A proline stands out from a loop at the edge of this site, beside two valines and a histidine on the exposed face of a β-sheet. The target is the ubiquitin-like domain of Xenopus laevis homocysteine-responsive endoplasmic reticulum-resident ubiquitin-like domain member 2 protein, and the binder is an antibody Fv. All structures and binding effects here come from computation rather than experiment.

Target: VTLVIKAPNQKYDDQTINCFLDWTVEKLKSHLSKVYPSKPSAKDQRLVYSGKLLLDHLLLKDVLRKQDEYHMVHLVCASR

Starting design: VH: QVHLVQSGAEVKEPGSSVTVSCKASGGSLSKSGVSWVRQAPGQGLEWMGGIQPSYDIITSAQRFQGRVTFTADESTTTVYMDLSSLRSDDTAVYYCARTVMTIGSGELGLLSLYFDSWGQGTLVTVSS VL: EIVMTQSPATLSLSSGERATLSCRASRSINRLLAWYQQKPGQAPRLLIYDASKLATGFSARFAGSGSGTEFTLTISSLQSEDSAIYYCQQSLDFWTFTFGQGTKVEIK

The predicted pose of the binder on its target:
Amino acid sequence: VTLVIKAPNQKYDDQTINCFLDWTVEKLKSHLSKVYPSKPSAKDQRLVYSGKLLLDHLLLKDVLRKQDEYHMVHLVCASR
Amino acid sequence: QVHLVQSGAEVKEPGSSVTVSCKASGGSLSKSGVSWVRQAPGQGLEWMGGIQPSYDIITSAQRFQGRVTFTADESTTTVYMDLSSLRSDDTAVYYCARTVMTIGSGELGLLSLYFDSWGQGTLVTVSS
Amino acid sequence: EIVMTQSPATLSLSSGERATLSCRASRSINRLLAWYQQKPGQAPRLLIYDASKLATGFSARFAGSGSGTEFTLTISSLQSEDSAIYYCQQSLDFWTFTFGQGTKVEIK
């Protein structure tokens, strides 16, 4: 499945990543800490999808809408 | 009780820029953001963008991208909106509004955002 | 962009009547809808959040309902102070907001 990671600060262009539906949100955050340009610590990340804050224990298959080919996820990081 | 006080009315020439300030009193903006919403005479409300410094949020509506800039001074609890390349259809009342983000009831993780406190508005008139 | 469409444009009713204002979203927004009241010469004021929760300082005569794409604001017994323009606003897209065009409520 393909995610488009959007930063709500306009500092980074949208990032396209591929991930697996059996990942937890925690696993997704760990992956982003390695591949997203700012290398954000997983515990500083908040992921927002379709009006919801994604909780770490949830599986992507349970939160992503299956009919969509691309999924827009906002990555929000505490600046302090 | 957060009270938002905006800077006074301005008359501007086409092509110039304007800065509107929004100062919070009776509370902090560190846990909430500020949005800017404008209203042309006789028209509805239009969200322009906003800022939440604690989460490094600075965003604008697509139609204002490249013309609007938001900044914050946390030491004075003041937020600023700068709008450049003014034209006559930018004549409007500009409001700042505290943007609250809370976990909504019902579904797990549902984020509710709304404007719970509004400034008095600042009339910006761009002469033709 | 999520488009919010309000109807009617103007609602003229007698004091004491029930007013029903409609707001429709171009796609499902769950319960992420707020209503605002704006009187002439004043800033908007938060009236309803989360589709149905009444803001502090408003009478229980105001009630919000709906989810998904269709939402309703009801004023059970119109008072003269309820004359205003009412706007709905969605917040489904993170930190991106759109308003409906407004419904003007008049007392005759």

Residues are numbered sequentially along each chain, not by an antibody scheme. At the outset, light-chain F94 lies against that proline, the target's P8, and the sheet residues V48, H74 and V76. CDR-H2 follows the target loop from P8 to K11, while CDR-H3 runs along target G51 to L55.

With the starting sequence as the working design, we begin with heavy-chain G109->Q and light-chain T96->V. The glycine makes a backbone hydrogen bond to target L53, and the threonine has no stable contact. Predicted affinity is essentially unchanged. The glutamine keeps the bond and leans on target L53 and L55, but heavy-chain E107 loses its salt bridge to target K52 and heavy-chain L108 leaves L55. These effects may cancel, and neither mutation is kept.

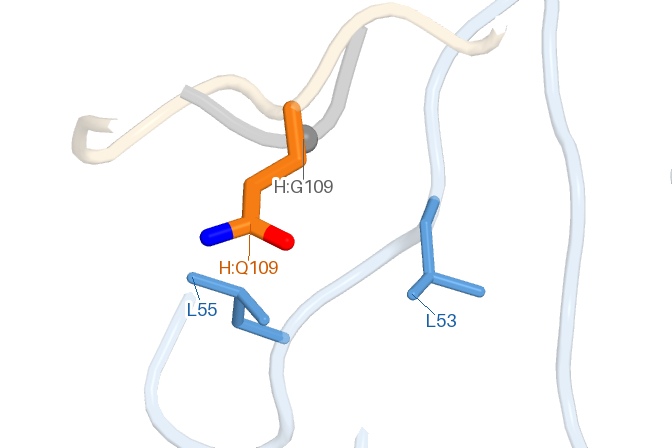
Heavy-chain G109->Q beside target L53 and L55, with the old side chain gray, the new one orange and target residues blue. Only one of the repeated predictions is pictured each time, with dashes for its possible hydrogen bonds; the discussion ignores those that don't recur across predictions.

The next variant combines heavy-chain Y55->L, L108->R and L110->F with light-chain L32->Y. Y55 rests on target V76 and L108 on target L55, while the other two only graze the turn around target G51. The result is a large predicted loss. The antibody can no longer be placed reliably, so no contact tells us which mutation is responsible.

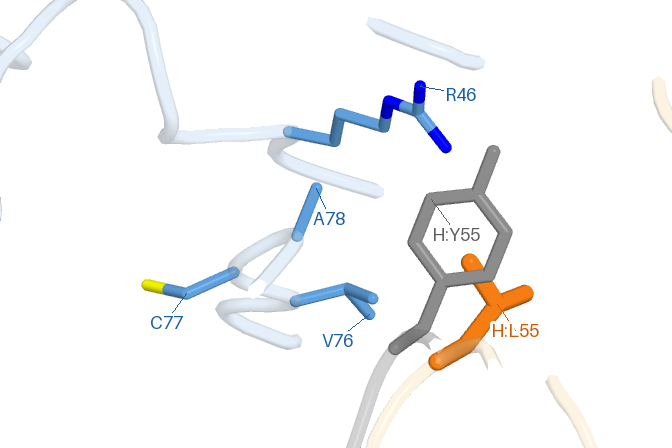
Heavy-chain Y55->L with target R46, V76, C77 and A78.

Heavy-chain P53->Y comes paired with light-chain F94->L. The proline just reaches target S79, whereas the phenylalanine covers target P8, V48, H74 and V76. This variant ranks far worse and has no dependable binding mode. Losing the ring could uncover the hydrophobic patch, though replacing a proline might also reshape CDR-H2.

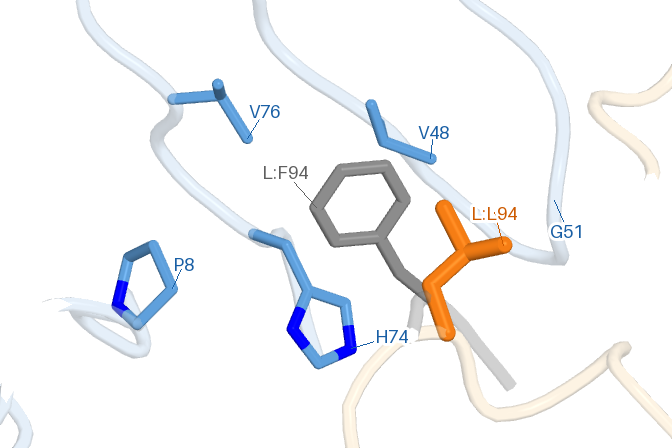
Light-chain F94->L among target P8, V48, G51, H74 and V76.

Now take heavy-chain Y55->I, T59->Y, E107->Y and L108->W. On the target, the old residues respectively contact V76, skim P8 and Q10, pair with K52 and touch L55. The modelled interaction gets weaker. Yet the isoleucine meets target V76 and A78, Y59 hydrogen-bonds to target H74, Y107 finds target L58, and the tryptophan spreads over target K52, L58, D62 and V63. Perhaps the added surface cannot repay the lost salt bridge and the ring at heavy-chain 55.

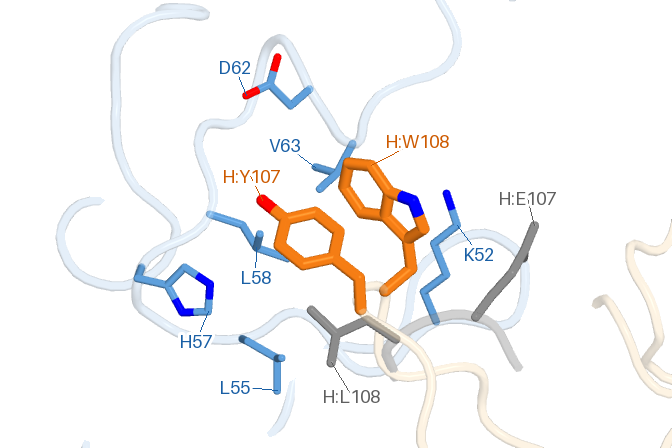
Heavy-chain L108->W and E107->Y near target K52, L55, L58, D62 and V63.

Still on the starting sequence, heavy-chain I58->N, I103->V and G109->R join light-chain L92->F. I58 and G109 bond through their backbones to target P8 and L53, respectively; I103 brushes target L53, and L92 brushes target S50 and G51. Together the mutations are expected to enhance affinity, and this becomes the working design.

Both backbone bonds survive, the phenylalanine settles against target S50, and the arginine lies along target L53 and L55. As with glutamine at heavy-chain 109, the E107 salt bridge and the L108 contact with target L55 disappear. Since that exchange earlier brought no net benefit, the new ring is an attractive explanation, but no mutation is isolated.

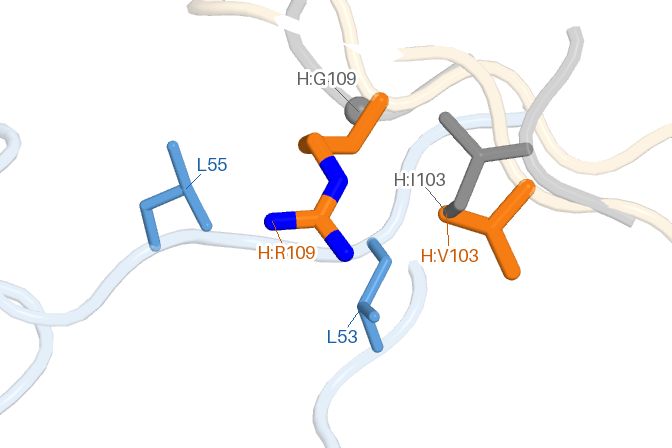
Heavy-chain G109->R and I103->V beside target L53 and L55.

From there come heavy-chain S54->L, D56->L and N58->F, with light-chain F92->Q. S54 and N58 make backbone bonds to target S79 and P8, D56 hydrogen-bonds to target N9 and pairs with K11, and F92 touches target S50. Predicted affinity falls sharply, and no well-defined complex emerges. Leucine cannot reproduce the aspartate's polar interactions, which is one plausible cause among several.

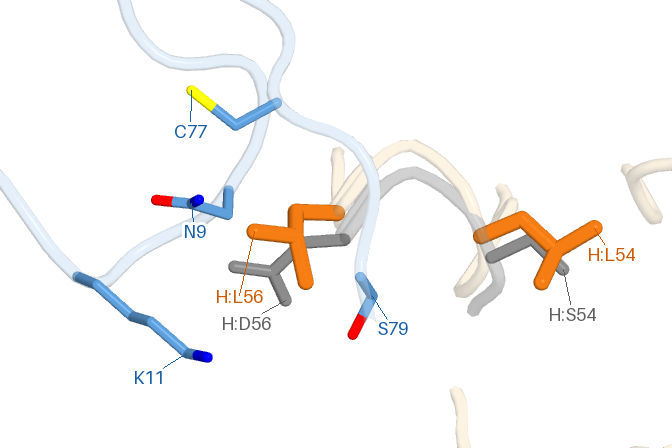
Heavy-chain D56->L and S54->L, laid onto the working design's pose, with target N9, K11, C77 and S79.

Heavy-chain Y55->V and E107->F replace the ring on target V76 and a glutamate that now hydrogen-bonds to target H57. The pair ranks worse. Valine still touches V76, but the phenylalanine finds no lasting partner. Either the smaller side chain or the missing hydrogen bond could account for it.

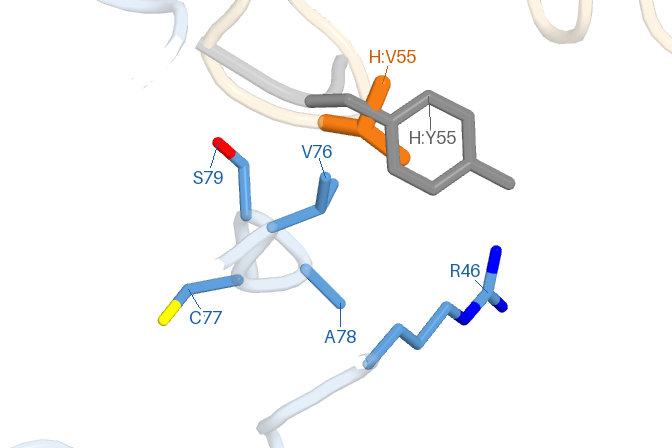
Heavy-chain Y55->V with target R46 and V76 through S79.

In CDR-H3, heavy-chain L108->H changes a leucine now resting on target K52, and heavy-chain Y114->R changes a residue with no persistent target contact. Here there is a predicted gain, and both enter the working design. The histidine only grazes K52 and the arginine engages nothing on the target, although light-chain F92 now also covers target G51. The contacts do not really explain the improvement.

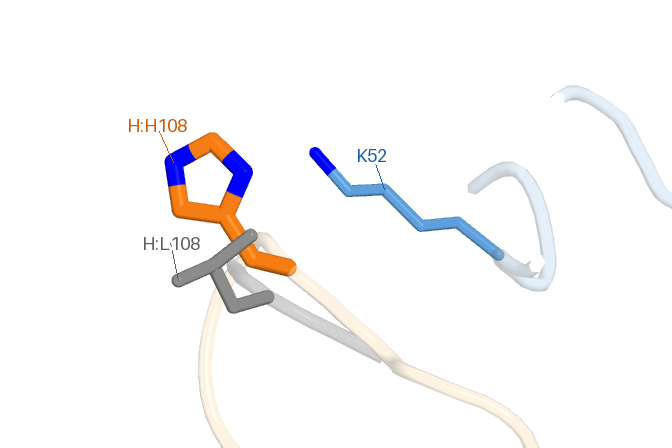
Heavy-chain L108->H next to target K52.

Heavy-chain L110->G and light-chain F92->L shrink two side chains, the first lying on target K52 and the second on S50 and G51. This is expected to reduce affinity. Glycine hardly reaches the target, while the leucine keeps S50 and makes a backbone bond to G51. Thinner packing around this turn is the likely cost, from either side or both.

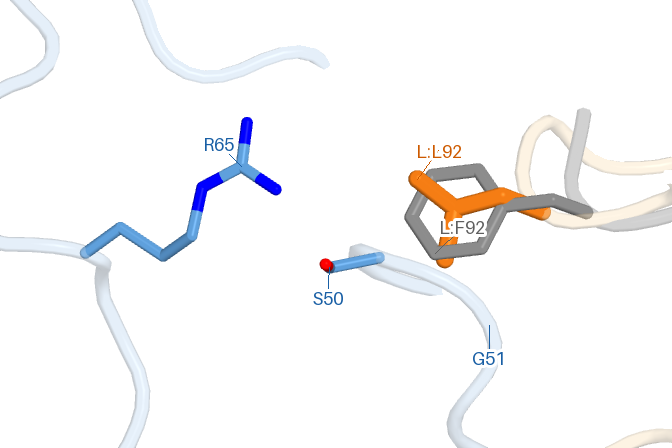
Light-chain F92->L with target S50, G51 and R65.

Another variant carries heavy-chain S54->N, Y55->R and L111->H, plus light-chain F94->L. S54 now only skims target A78 and S79, Y55 sits on target V76, and F94 spans the proline and sheet. L111 nestles against target V48, K52 and L53, with a backbone bond to G51. The modelled interaction becomes much weaker, leaving no trustworthy pose. Disturbing several hydrophobic contacts at once probably removes too much of the core.

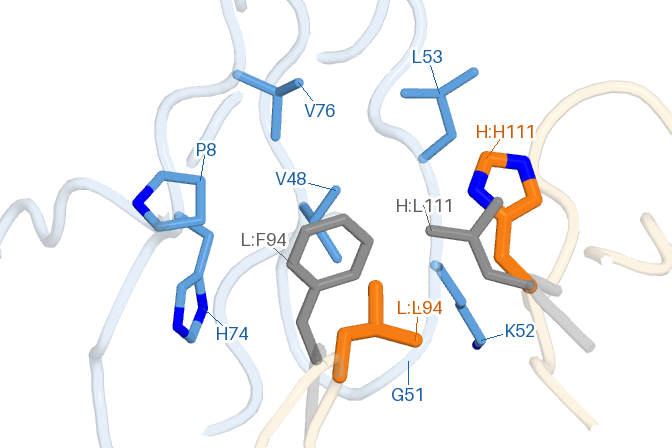
Light-chain F94->L and heavy-chain L111->H, laid onto the working design's pose, with target P8, V48, G51 to L53, H74 and V76.

Light-chain F94->L then appears alone, taking the ring off target P8, V48, H74 and V76. It gives a predicted loss. Leucine holds V48 and H74 but not P8 or V76, and heavy-chain N58 loses its backbone bond to P8. New contacts elsewhere, including a salt bridge from light-chain D93 to target K6, do not compensate. The breadth of the ring seems to matter, since it ties the loop and sheet into one contact surface.

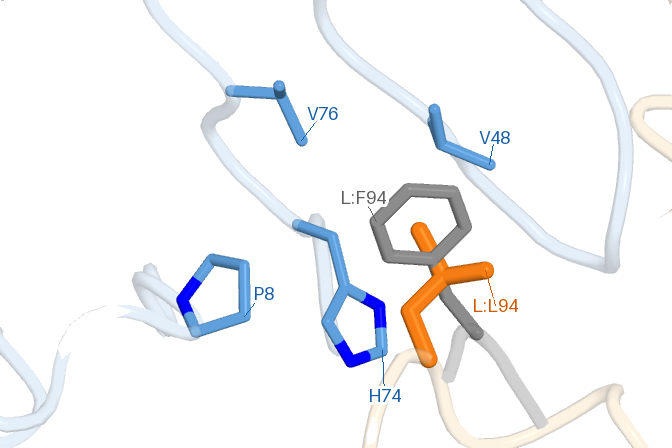
Light-chain F94->L against target P8, V48, H74 and V76.

Next, heavy-chain N58->R alters the residue whose backbone bonds to target P8, and light-chain F92->S removes the ring over target S50 and G51. The variant ranks below the working design. Arginine preserves the P8 bond, whereas serine offers only a backbone bond to G51. That points toward lost aromatic packing, without clearing the arginine.

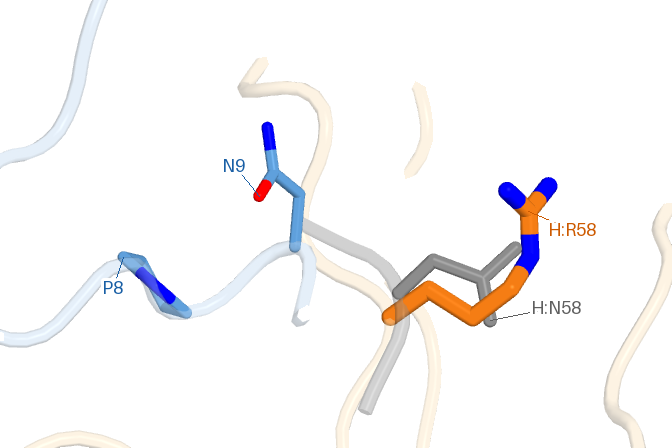
Heavy-chain N58->R beside target P8 and N9.

Heavy-chain I57->Y, N58->L and L110->N arrive with light-chain F92->G. The first two positions contact target P8, the third K52, and the fourth S50 and G51. Affinity is expected to drop. The tyrosine adds target V76 and the leucine target Q10, but asparagine and glycine give up the packing around the turn, and light-chain F94 slips off P8. Extra contact in CDR-H2 apparently cannot offset those losses.

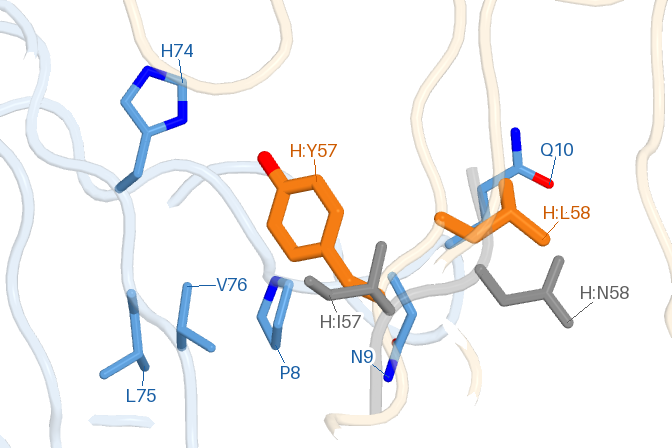
Heavy-chain N58->L and I57->Y with target P8 to Q10 and H74 to V76.

Heavy-chain R109->N and L110->D replace the arginine along target L53 and L55 and the leucine on target K52. The ranking stays about level, and the working design stands. Asparagine retains the backbone bond to L53 and adds another hydrogen bond to that backbone, while aspartate forms a salt bridge with K52. Polar interactions appear able to substitute for packing here.

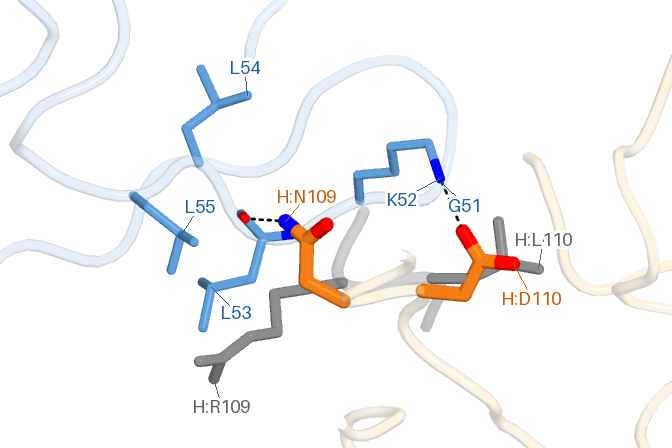
Heavy-chain R109->N and L110->D along target G51 to L55.

Heavy-chain T59->A trims a residue that scarcely meets target P8 and Q10, while heavy-chain L111->R replaces the leucine against target V48, K52 and L53. The predicted loss is large. Alanine behaves much like threonine, but the arginine makes no stable contact. Heavy-chain L110 takes over target V48 and the G51 bond, and heavy-chain R109 loses its bond to target L53. It looks as though the loop shifts register to keep a charge off the hydrophobic patch.

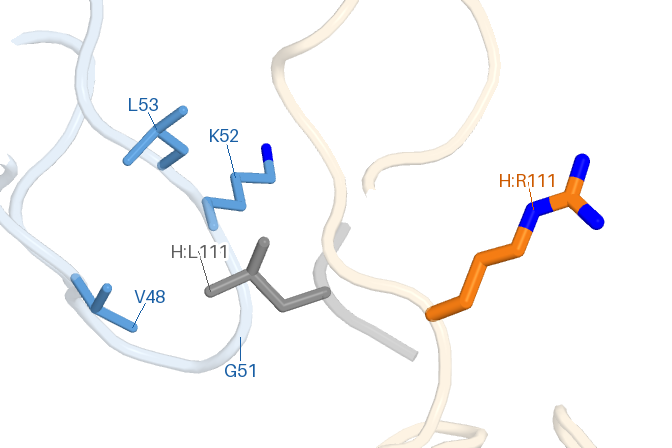
Heavy-chain L111->R with target V48, G51, K52 and L53.

Heavy-chain M101->E changes a methionine that has no steady partner on the target. The modelled interaction gets stronger, and the mutation is kept. The glutamate forms a salt bridge with target R46, and heavy-chain Y55 now leans on that arginine too. Some packing on target N9 and K52 is lost, but the new charge pair probably outweighs it.

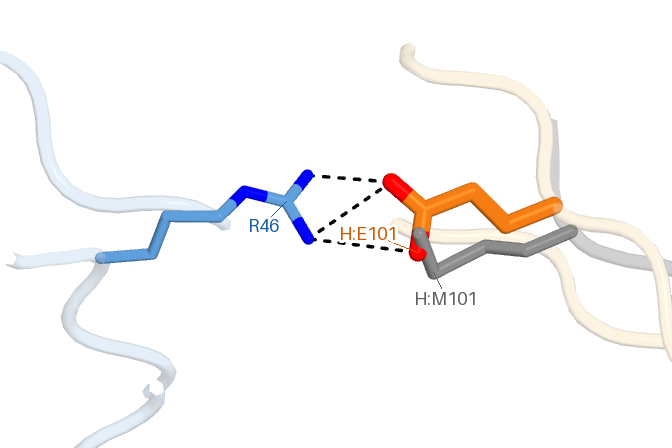
Heavy-chain M101->E beside target R46.

This last variant is the best overall and ranks far better than the start. It carries heavy-chain I58->N, M101->E, I103->V, L108->H, G109->R and Y114->R, with light-chain L92->F.

Final design: VH: QVHLVQSGAEVKEPGSSVTVSCKASGGSLSKSGVSWVRQAPGQGLEWMGGIQPSYDINTSAQRFQGRVTFTADESTTTVYMDLSSLRSDDTAVYYCARTVETVGSGEHRLLSLRFDSWGQGTLVTVSS VL: EIVMTQSPATLSLSSGERATLSCRASRSINRLLAWYQQKPGQAPRLLIYDASKLATGFSARFAGSGSGTEFTLTISSLQSEDSAIYYCQQSFDFWTFTFGQGTKVEIK

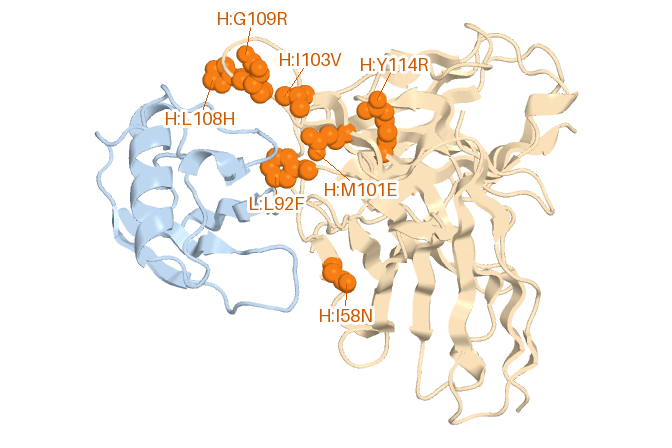
The final complex, with the target pale blue, the binder pale orange and side chains that differ from the start as orange spheres.

For this target, the predictions favor a hydrophobic center: a broad aromatic at light-chain 94 across target P8, V48, H74 and V76, and a leucine at heavy-chain 111 against target V48 and L53. They also lean toward rings at light-chain 92, over target S50 and G51, and at heavy-chain 55, over target V76 and R46. Of these positions, only light-chain 94 is varied alone.

Around that center they favor acids facing the target's basic residues, most clearly heavy-chain E101 opposite R46 and probably heavy-chain D56 opposite K11. Backbone bonds from heavy-chain 58 and 109 to target P8 and L53 hold the loops alongside the target and survive with several different side chains. The changes to avoid, on these predictions, are shrinking the interface aromatics, putting a polar or charged residue at heavy-chain 111, and trading polar partnerships at the rim for hydrophobic bulk.